Biochemist: What surface of the target does this binder cover?

Structural biologist: A largely hydrophobic helical stretch near the N-terminus of a Bradyrhizobium head-closure protein, plus the more polar strands beside it. Every structure and outcome here is computed, with no binding measured.

Biochemist: The target sequence is: MAINLDVLLQSPIFDFWAVDCTFVPLKSQPSASSYPGRGILNTYSTDVTALDGSLYSDQRTILDIRESEFAVLPMQNDHVIIPVDCNNVPKGEYQIVDAVSDGGGQTMLTIRKYETVI

The starting minibinder, our first reference, is: SHELFNYLVKAFEKALEEAGIPNGEEILERFVEKLEKVMEEVEKKGLTKHEINRIIRKAARELAEEIEEEQQ

Folding the sequences together gives this model.
Amino acid sequence: MAINLDVLLQSPIFDFWAVDCTFVPLKSQPSASSYPGRGILNTYSTDVTALDGSLYSDQRTILDIRESEFAVLPMQNDHVIIPVDCNNVPKGEYQIVDAVSDGGGQTMLTIRKYETVI
Amino acid sequence: SHELFNYLVKAFEKALEEAGIPNGEEILERFVEKLEKVMEEVEKKGLTKHEINRIIRKAARELAEEIEEEQQ
């Protein structure tokens, strides 16, 4: 088999689900302008036990990216602009707080809403 | 969902044809069987797109490994 079946399926998966966004390469390319890209936007919950023993959910926002679509990969402390509300993620500017490659051509970006503090 | 399932089956069929891979119809049937099981699990568990992306890719890698073993 000359063609990697996993790689073969990544393009259709991203074409089906990815949303357009803007990457702000504050850390990865400090002198560069923002640039267009795309990723698969997700929210998931983690149960957290409070000190009184009660459970509550903590939500996280994930942006999966296809590494081959980037000349320089986004990294922790870059920003991402989500241009419209989608997939239960409000529009706005987000900070990348973690970036983890899966070793197979995709990177999972954990993002958090960026708030300016004086 | 049915839309993602149908989309991926058509995309994989076209790619197998373009690559000229022998026994493409059999390989496609095996992919469809794996994908059906994935979609059943997705519906049961309410998985996120992130999780579904990873599971579909795992199924594709497993199929590729099976095919390579058979060709050796």

What does K49Y, in the binder's third helix, do?

Structural biologist: The modelled interaction gets much weaker. K49 lies against the target's W17 and I40, with a backbone hydrogen bond to N42. The tyrosine version has no reliable pose, so I can only guess that a rigid ring fits poorly there.

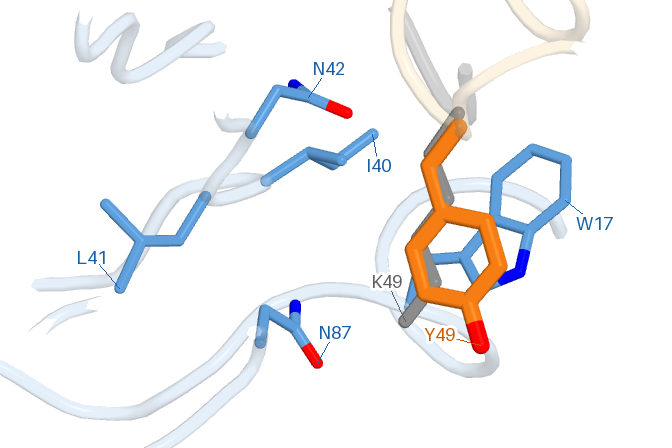
K49Y near the target's W17, I40 and N42, with the old side chain gray, the new one orange and target residues blue. Dashes in these pictures mark polar contacts in a single prediction; some don't hold up in repeat predictions, and the text doesn't count them.

Biochemist: How about E3D in helix 1 with I52T in helix 3?

Structural biologist: They come out ahead in the prediction and become the reference. Position 3 still only grazes the target's F16, and the smaller threonine keeps the contact with its W17. Binder L8 and I56 now reach target P12 and I13 respectively, suggesting closer seating, though neither mutation can claim sole credit.

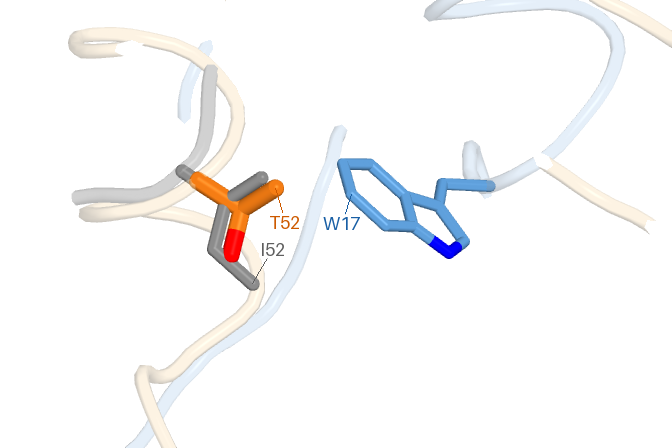
I52T beside the target's W17.

Biochemist: And H50Y with R57S, both in helix 3?

Structural biologist: The modelled interaction weakens. Tyrosine keeps much of the histidine's packing but loses its hydrogen bond to target D64. Serine gives up the arginine's salt bridges to target D6 and D102 and most of its packing. Either loss could matter.

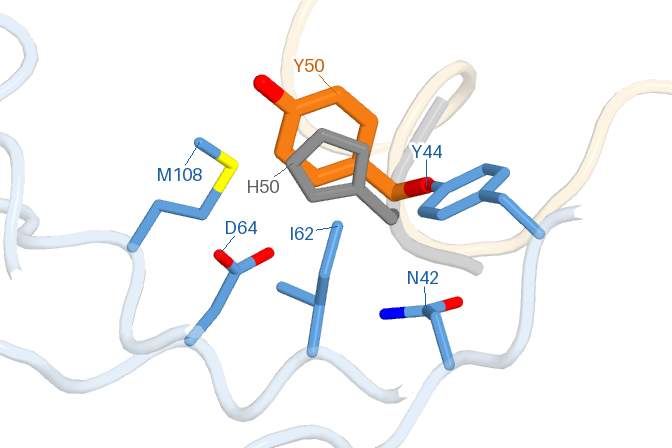
H50Y among the target's N42, D64 and M108.

Biochemist: What about E68D, near the end of helix 3?

Structural biologist: The prediction is essentially level, so the reference stays. Glutamate rests on the target's A2, while the shorter aspartate just brushes its M1. This peripheral contact seems to contribute little.

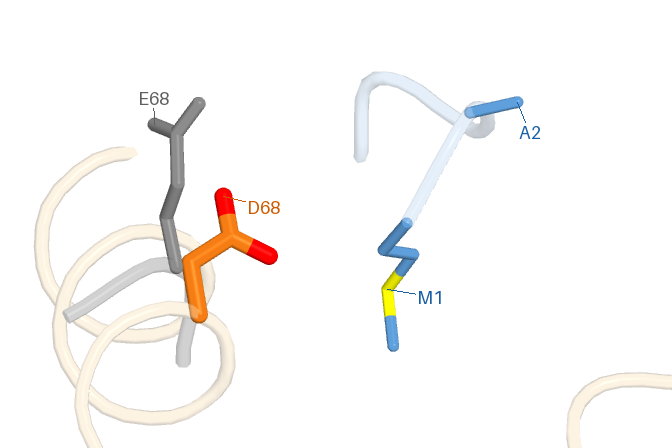
E68D near the target's M1 and A2.

Biochemist: What happens with L8A in the binder's first helix?

Structural biologist: It comes out far behind in the prediction. The leucine covers target P12 and I13, which alanine cannot reach. Binder F12 also loses target L9, and binder L63 loses target L5, so this leucine probably supports a wider hydrophobic patch.

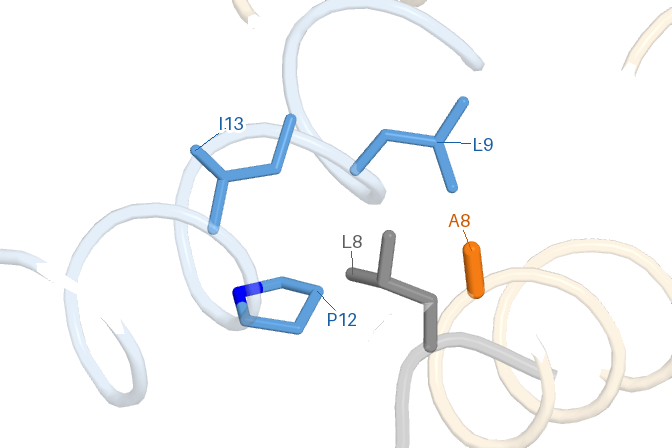
L8A facing the target's L9, P12 and I13.

Biochemist: This round pairs I21W, in a binder loop, with R61K in helix 3.

Structural biologist: The modelled interaction gets weaker. Tryptophan extends the loop's contact from target I3 to M1 and A2, but lysine holds neither the arginine's packing nor its salt bridge with target D6. I suspect that loss, although the pair doesn't separate the effects.

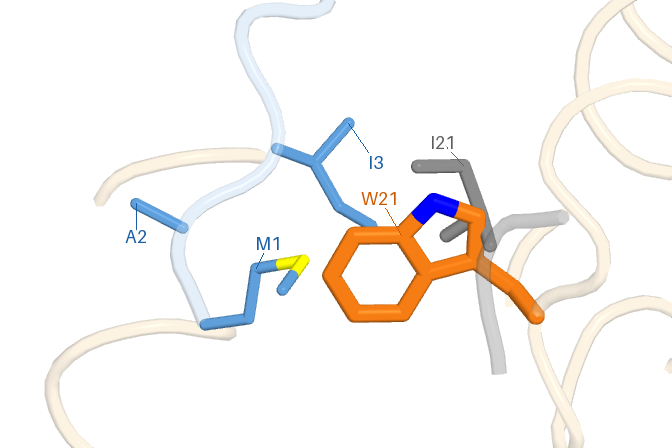
I21W by the target's M1, A2 and I3, with the old binder laid onto the new pose.

Biochemist: And F31Q, in helix 2?

Structural biologist: That falls far behind in the prediction. Phenylalanine sits against target L9, whereas glutamine finds no lasting contact, and binder L8 and F12 each lose some packing. A polar amide is presumably a poor substitute in this greasy cluster.

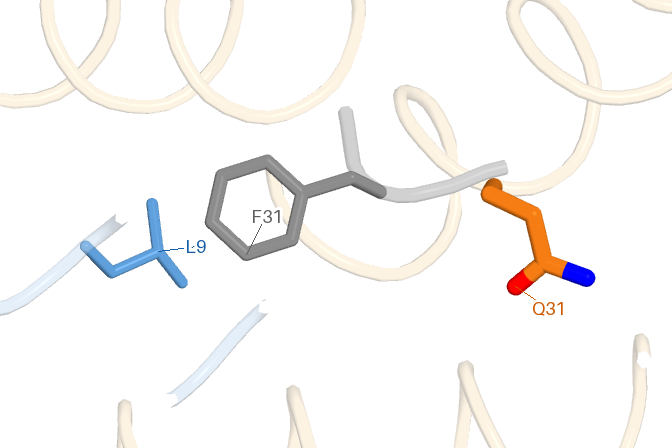
F31Q near the target's L9.

Biochemist: What does R61Y do by itself?

Structural biologist: It makes the modelled interaction much weaker. Tyrosine touches target L5 and hydrogen bonds to the backbone of target G104, but the salt bridge to D6 is gone. Binder F12 also comes off target L5 and L9. The new contacts apparently don't compensate.

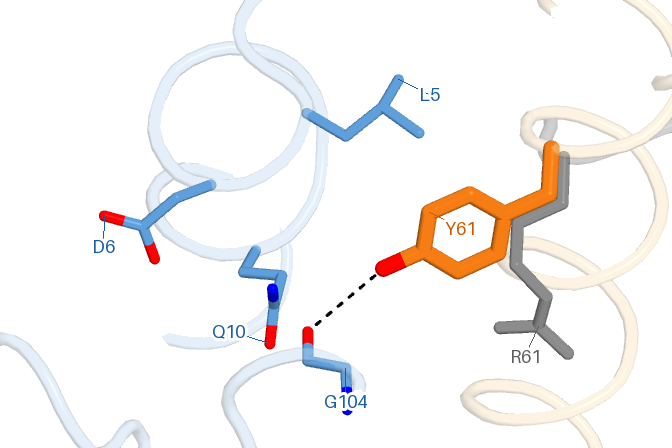
R61Y among the target's L5, D6 and G104.

Biochemist: Suppose we take I21V with R57K?

Structural biologist: The pair comes out behind in the prediction. Valine still touches target I3. Lysine keeps the salt bridge to target D102 but leaves D6 and Q10, and binder R61 stops packing on D6. Poorer coverage there may be the cost.

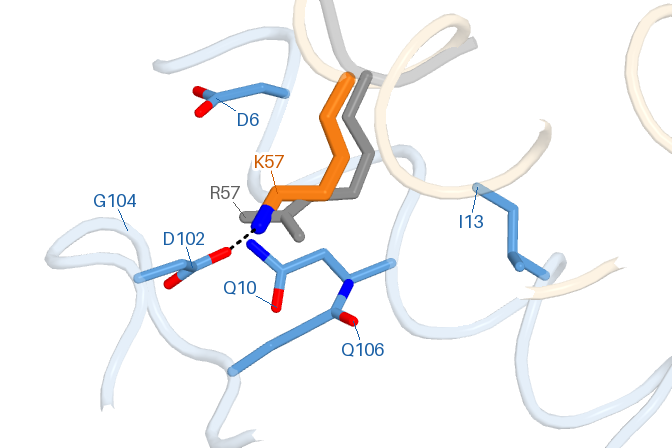
R57K near the target's D6, Q10, D102 and Q106.

Biochemist: How do A15P and I67P fare?

Structural biologist: The modelled interaction is far weaker. Position 15 still meets target L8, and position 67 loses only glancing contacts with target I3 and L5. Those changes explain little; more likely, proline, which lacks a backbone NH, disturbs helix 1, helix 3 or both.

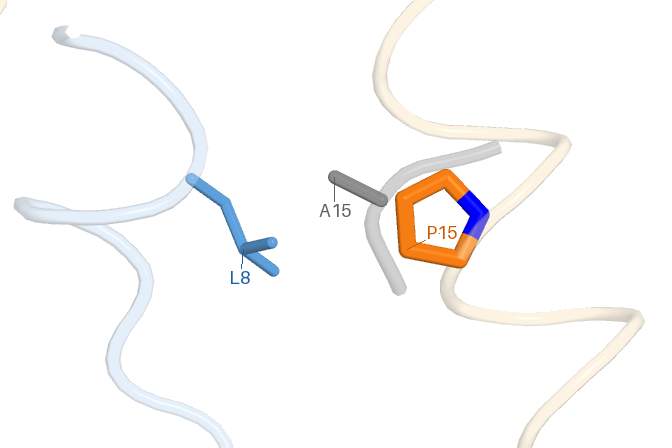
A15P beside the target's L8.

Biochemist: And D3E with A19E, both in helix 1?

Structural biologist: The modelled interaction gets stronger, and both are carried forward. The restored, longer glutamate at position 3 now rests on target F16, while position 19 still just skims target L8. Glutamate also suits helices better than aspartate, but the credit can't be assigned.

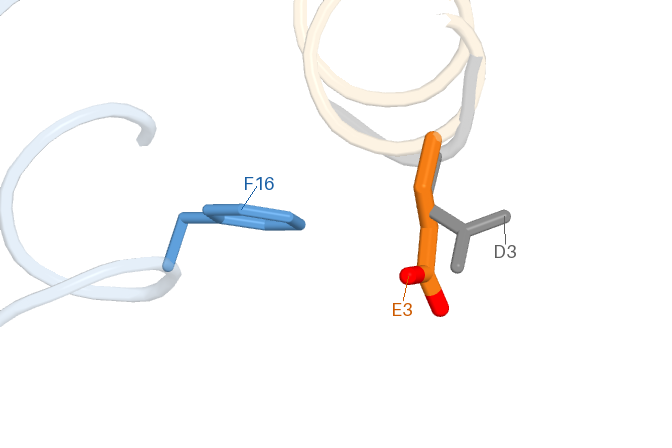
D3E beside the target's F16.

Biochemist: What about I27V in helix 2 with T52I?

Structural biologist: They come out behind in the prediction. Position 27 still grazes target L5, and position 52 still meets W17. However, binder N53 and I56 lose target I13, and binder E3 loses F16. That fits threonine allowing closer seating, though the valine could contribute.

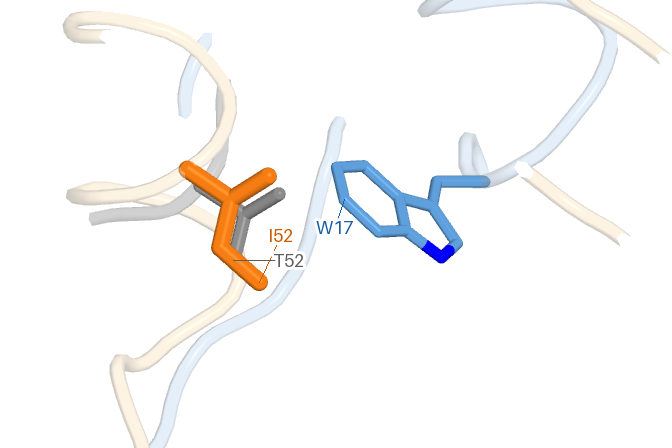
T52I against the target's W17.

Biochemist: What comes of A11R in helix 1?

Structural biologist: A weaker modelled interaction. Arginine keeps the alanine's contact with target P12 and adds a salt bridge to D15, but binder F12 loses target L5 and L9. The long side chain seems to shift packing that matters more than the charge pair.

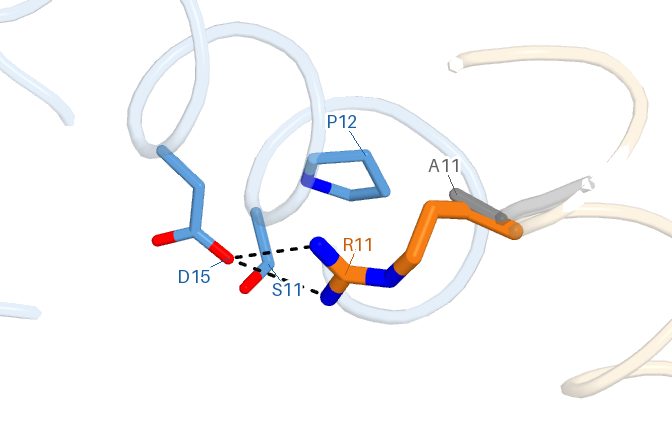
A11R near the target's P12 and D15.

Biochemist: And A60Q in helix 3?

Structural biologist: It lands far behind in the prediction. Alanine sits against target L5; glutamine meets L9 instead, and neighbouring binder R61 loses its salt bridge to target D6. There is probably too little room for it.

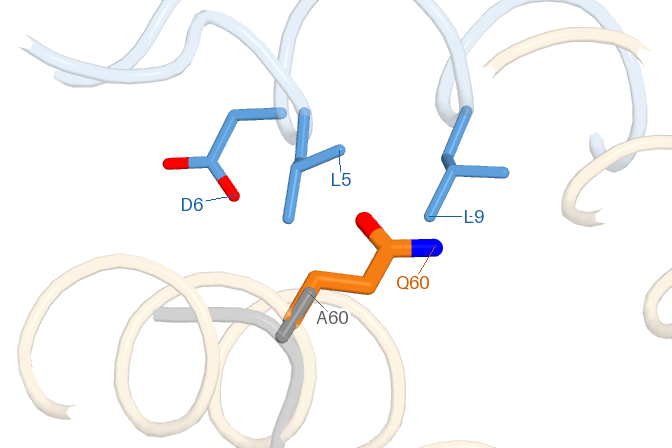
A60Q among the target's L5, D6 and L9.

Biochemist: How does F31I do alongside L63Y, in helix 3?

Structural biologist: The modelled interaction gets much weaker. Isoleucine loses the ring's contact with target L9 and merely brushes L5, while tyrosine stays on L5 as leucine did. Hydrophobicity alone may not suffice at position 31, though the bulkier tyrosine could also be responsible.

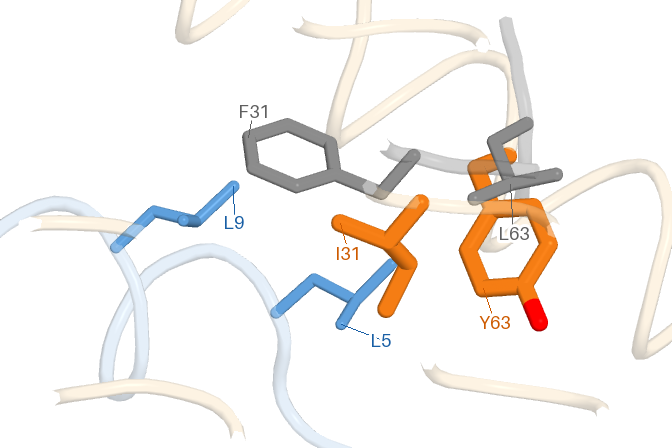
F31I and L63Y near the target's L5 and L9.

Biochemist: What does E68D do on the current reference?

Structural biologist: The prediction hardly moves, and it isn't kept. Glutamate grazes target A2, and aspartate grazes M1 through I3. Binder L8 loses target I13 without evident cost.

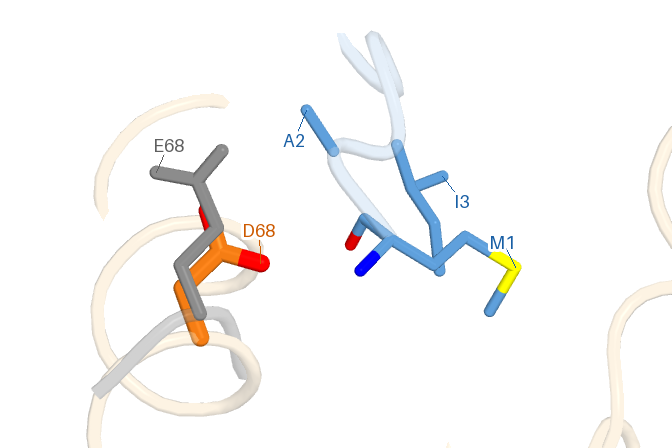
E68D by the target's M1, A2 and I3.

Biochemist: And R57L on its own?

Structural biologist: It comes out ahead in the prediction and becomes the reference. The arginine's salt bridges to target D6 and D102 vanish, as do its hydrogen bonds to G104 and Q106. Leucine keeps the packing on D6 and Q10 and adds I13, while binder K49 gains a hydrogen bond to target N87. I infer that filling this spot matters more than charge; serine and lysine both covered it less well.

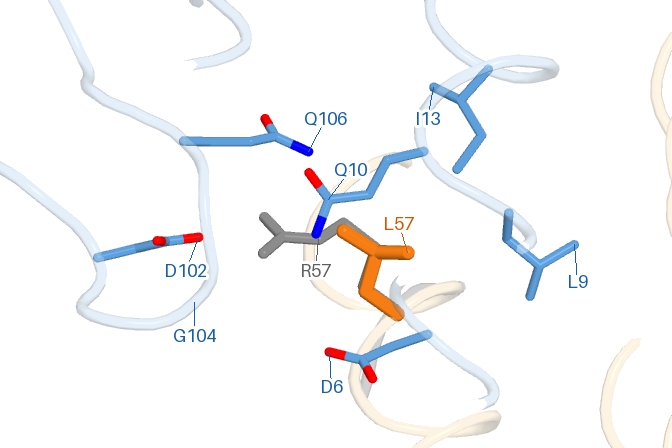
R57L among the target's D6, Q10 and I13.

Biochemist: What about T48N, in the loop before helix 3, with H50R?

Structural biologist: The modelled interaction weakens. Position 48 scarcely touches the target either way. Arginine replaces the histidine's hydrogen bond to target D64 with a salt bridge, but no longer packs on D64 or Y44. The compact ring may fit these strands better.

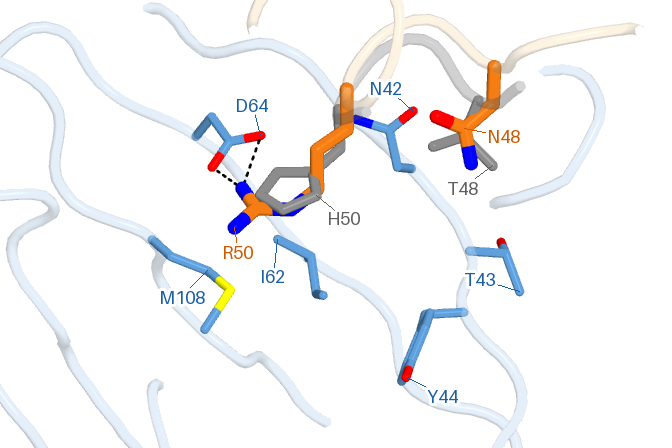
H50R and T48N near the target's N42, Y44 and D64.

Biochemist: And Y7H, in helix 1, with A60G?

Structural biologist: They come out about even in the prediction, so the reference stands. Histidine keeps the tyrosine's packing on target P12 and F16 and adds a hydrogen bond to the P12 backbone. Glycine gives up most of the alanine's contact with target L5 and D6. A gain and a loss may cancel.

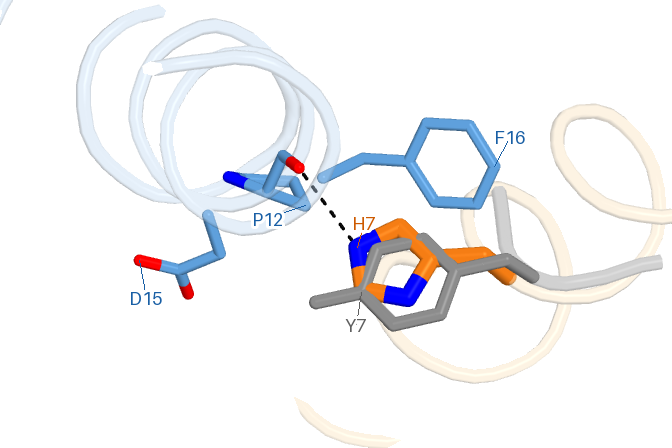
Y7H beside the target's P12 and F16.

Biochemist: So which design is best overall?

Structural biologist: The one from the R57L round, which carries A19E, I52T and R57L, with position 3 back at glutamate. It comes out far ahead of the start in the prediction, with a confidently modelled interface.

Its sequence is: SHELFNYLVKAFEKALEEEGIPNGEEILERFVEKLEKVMEEVEKKGLTKHETNRIILKAARELAEEIEEEQQ

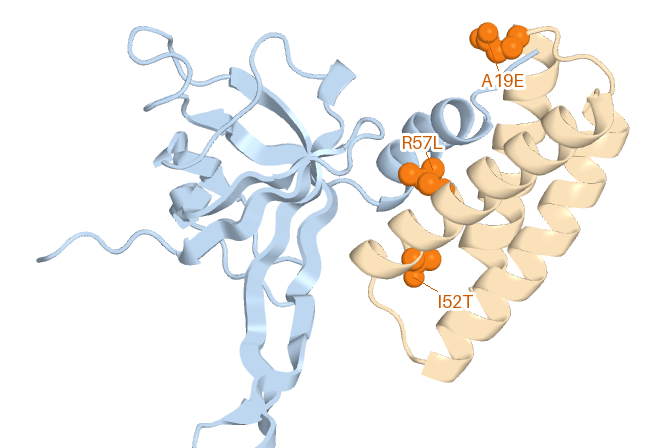
The final complex, with the target pale blue, the binder pale orange and side chains that differ from the start as orange spheres.

Biochemist: What does this target want from a binder?

Structural biologist: The predictions favor close hydrophobic cover of its helical stretch: binder L8 on target P12, binder F12 and F31 around target L9, and leucine at binder position 57 reaching target I13. Binder positions 11 and 60 seem to need small side chains.

Among polar residues, they favor binder R61 paired with target D6 and binder K49 along target W17 and I40. With less certainty, since those mutations came in pairs, they favor binder H50 at target D64 and binder T52 against target W17.

They disfavor prolines in the binder's helices, tyrosine at its positions 49 and 61, shrinking its L8 or making its F31 polar, and adding salt bridges at the expense of packing.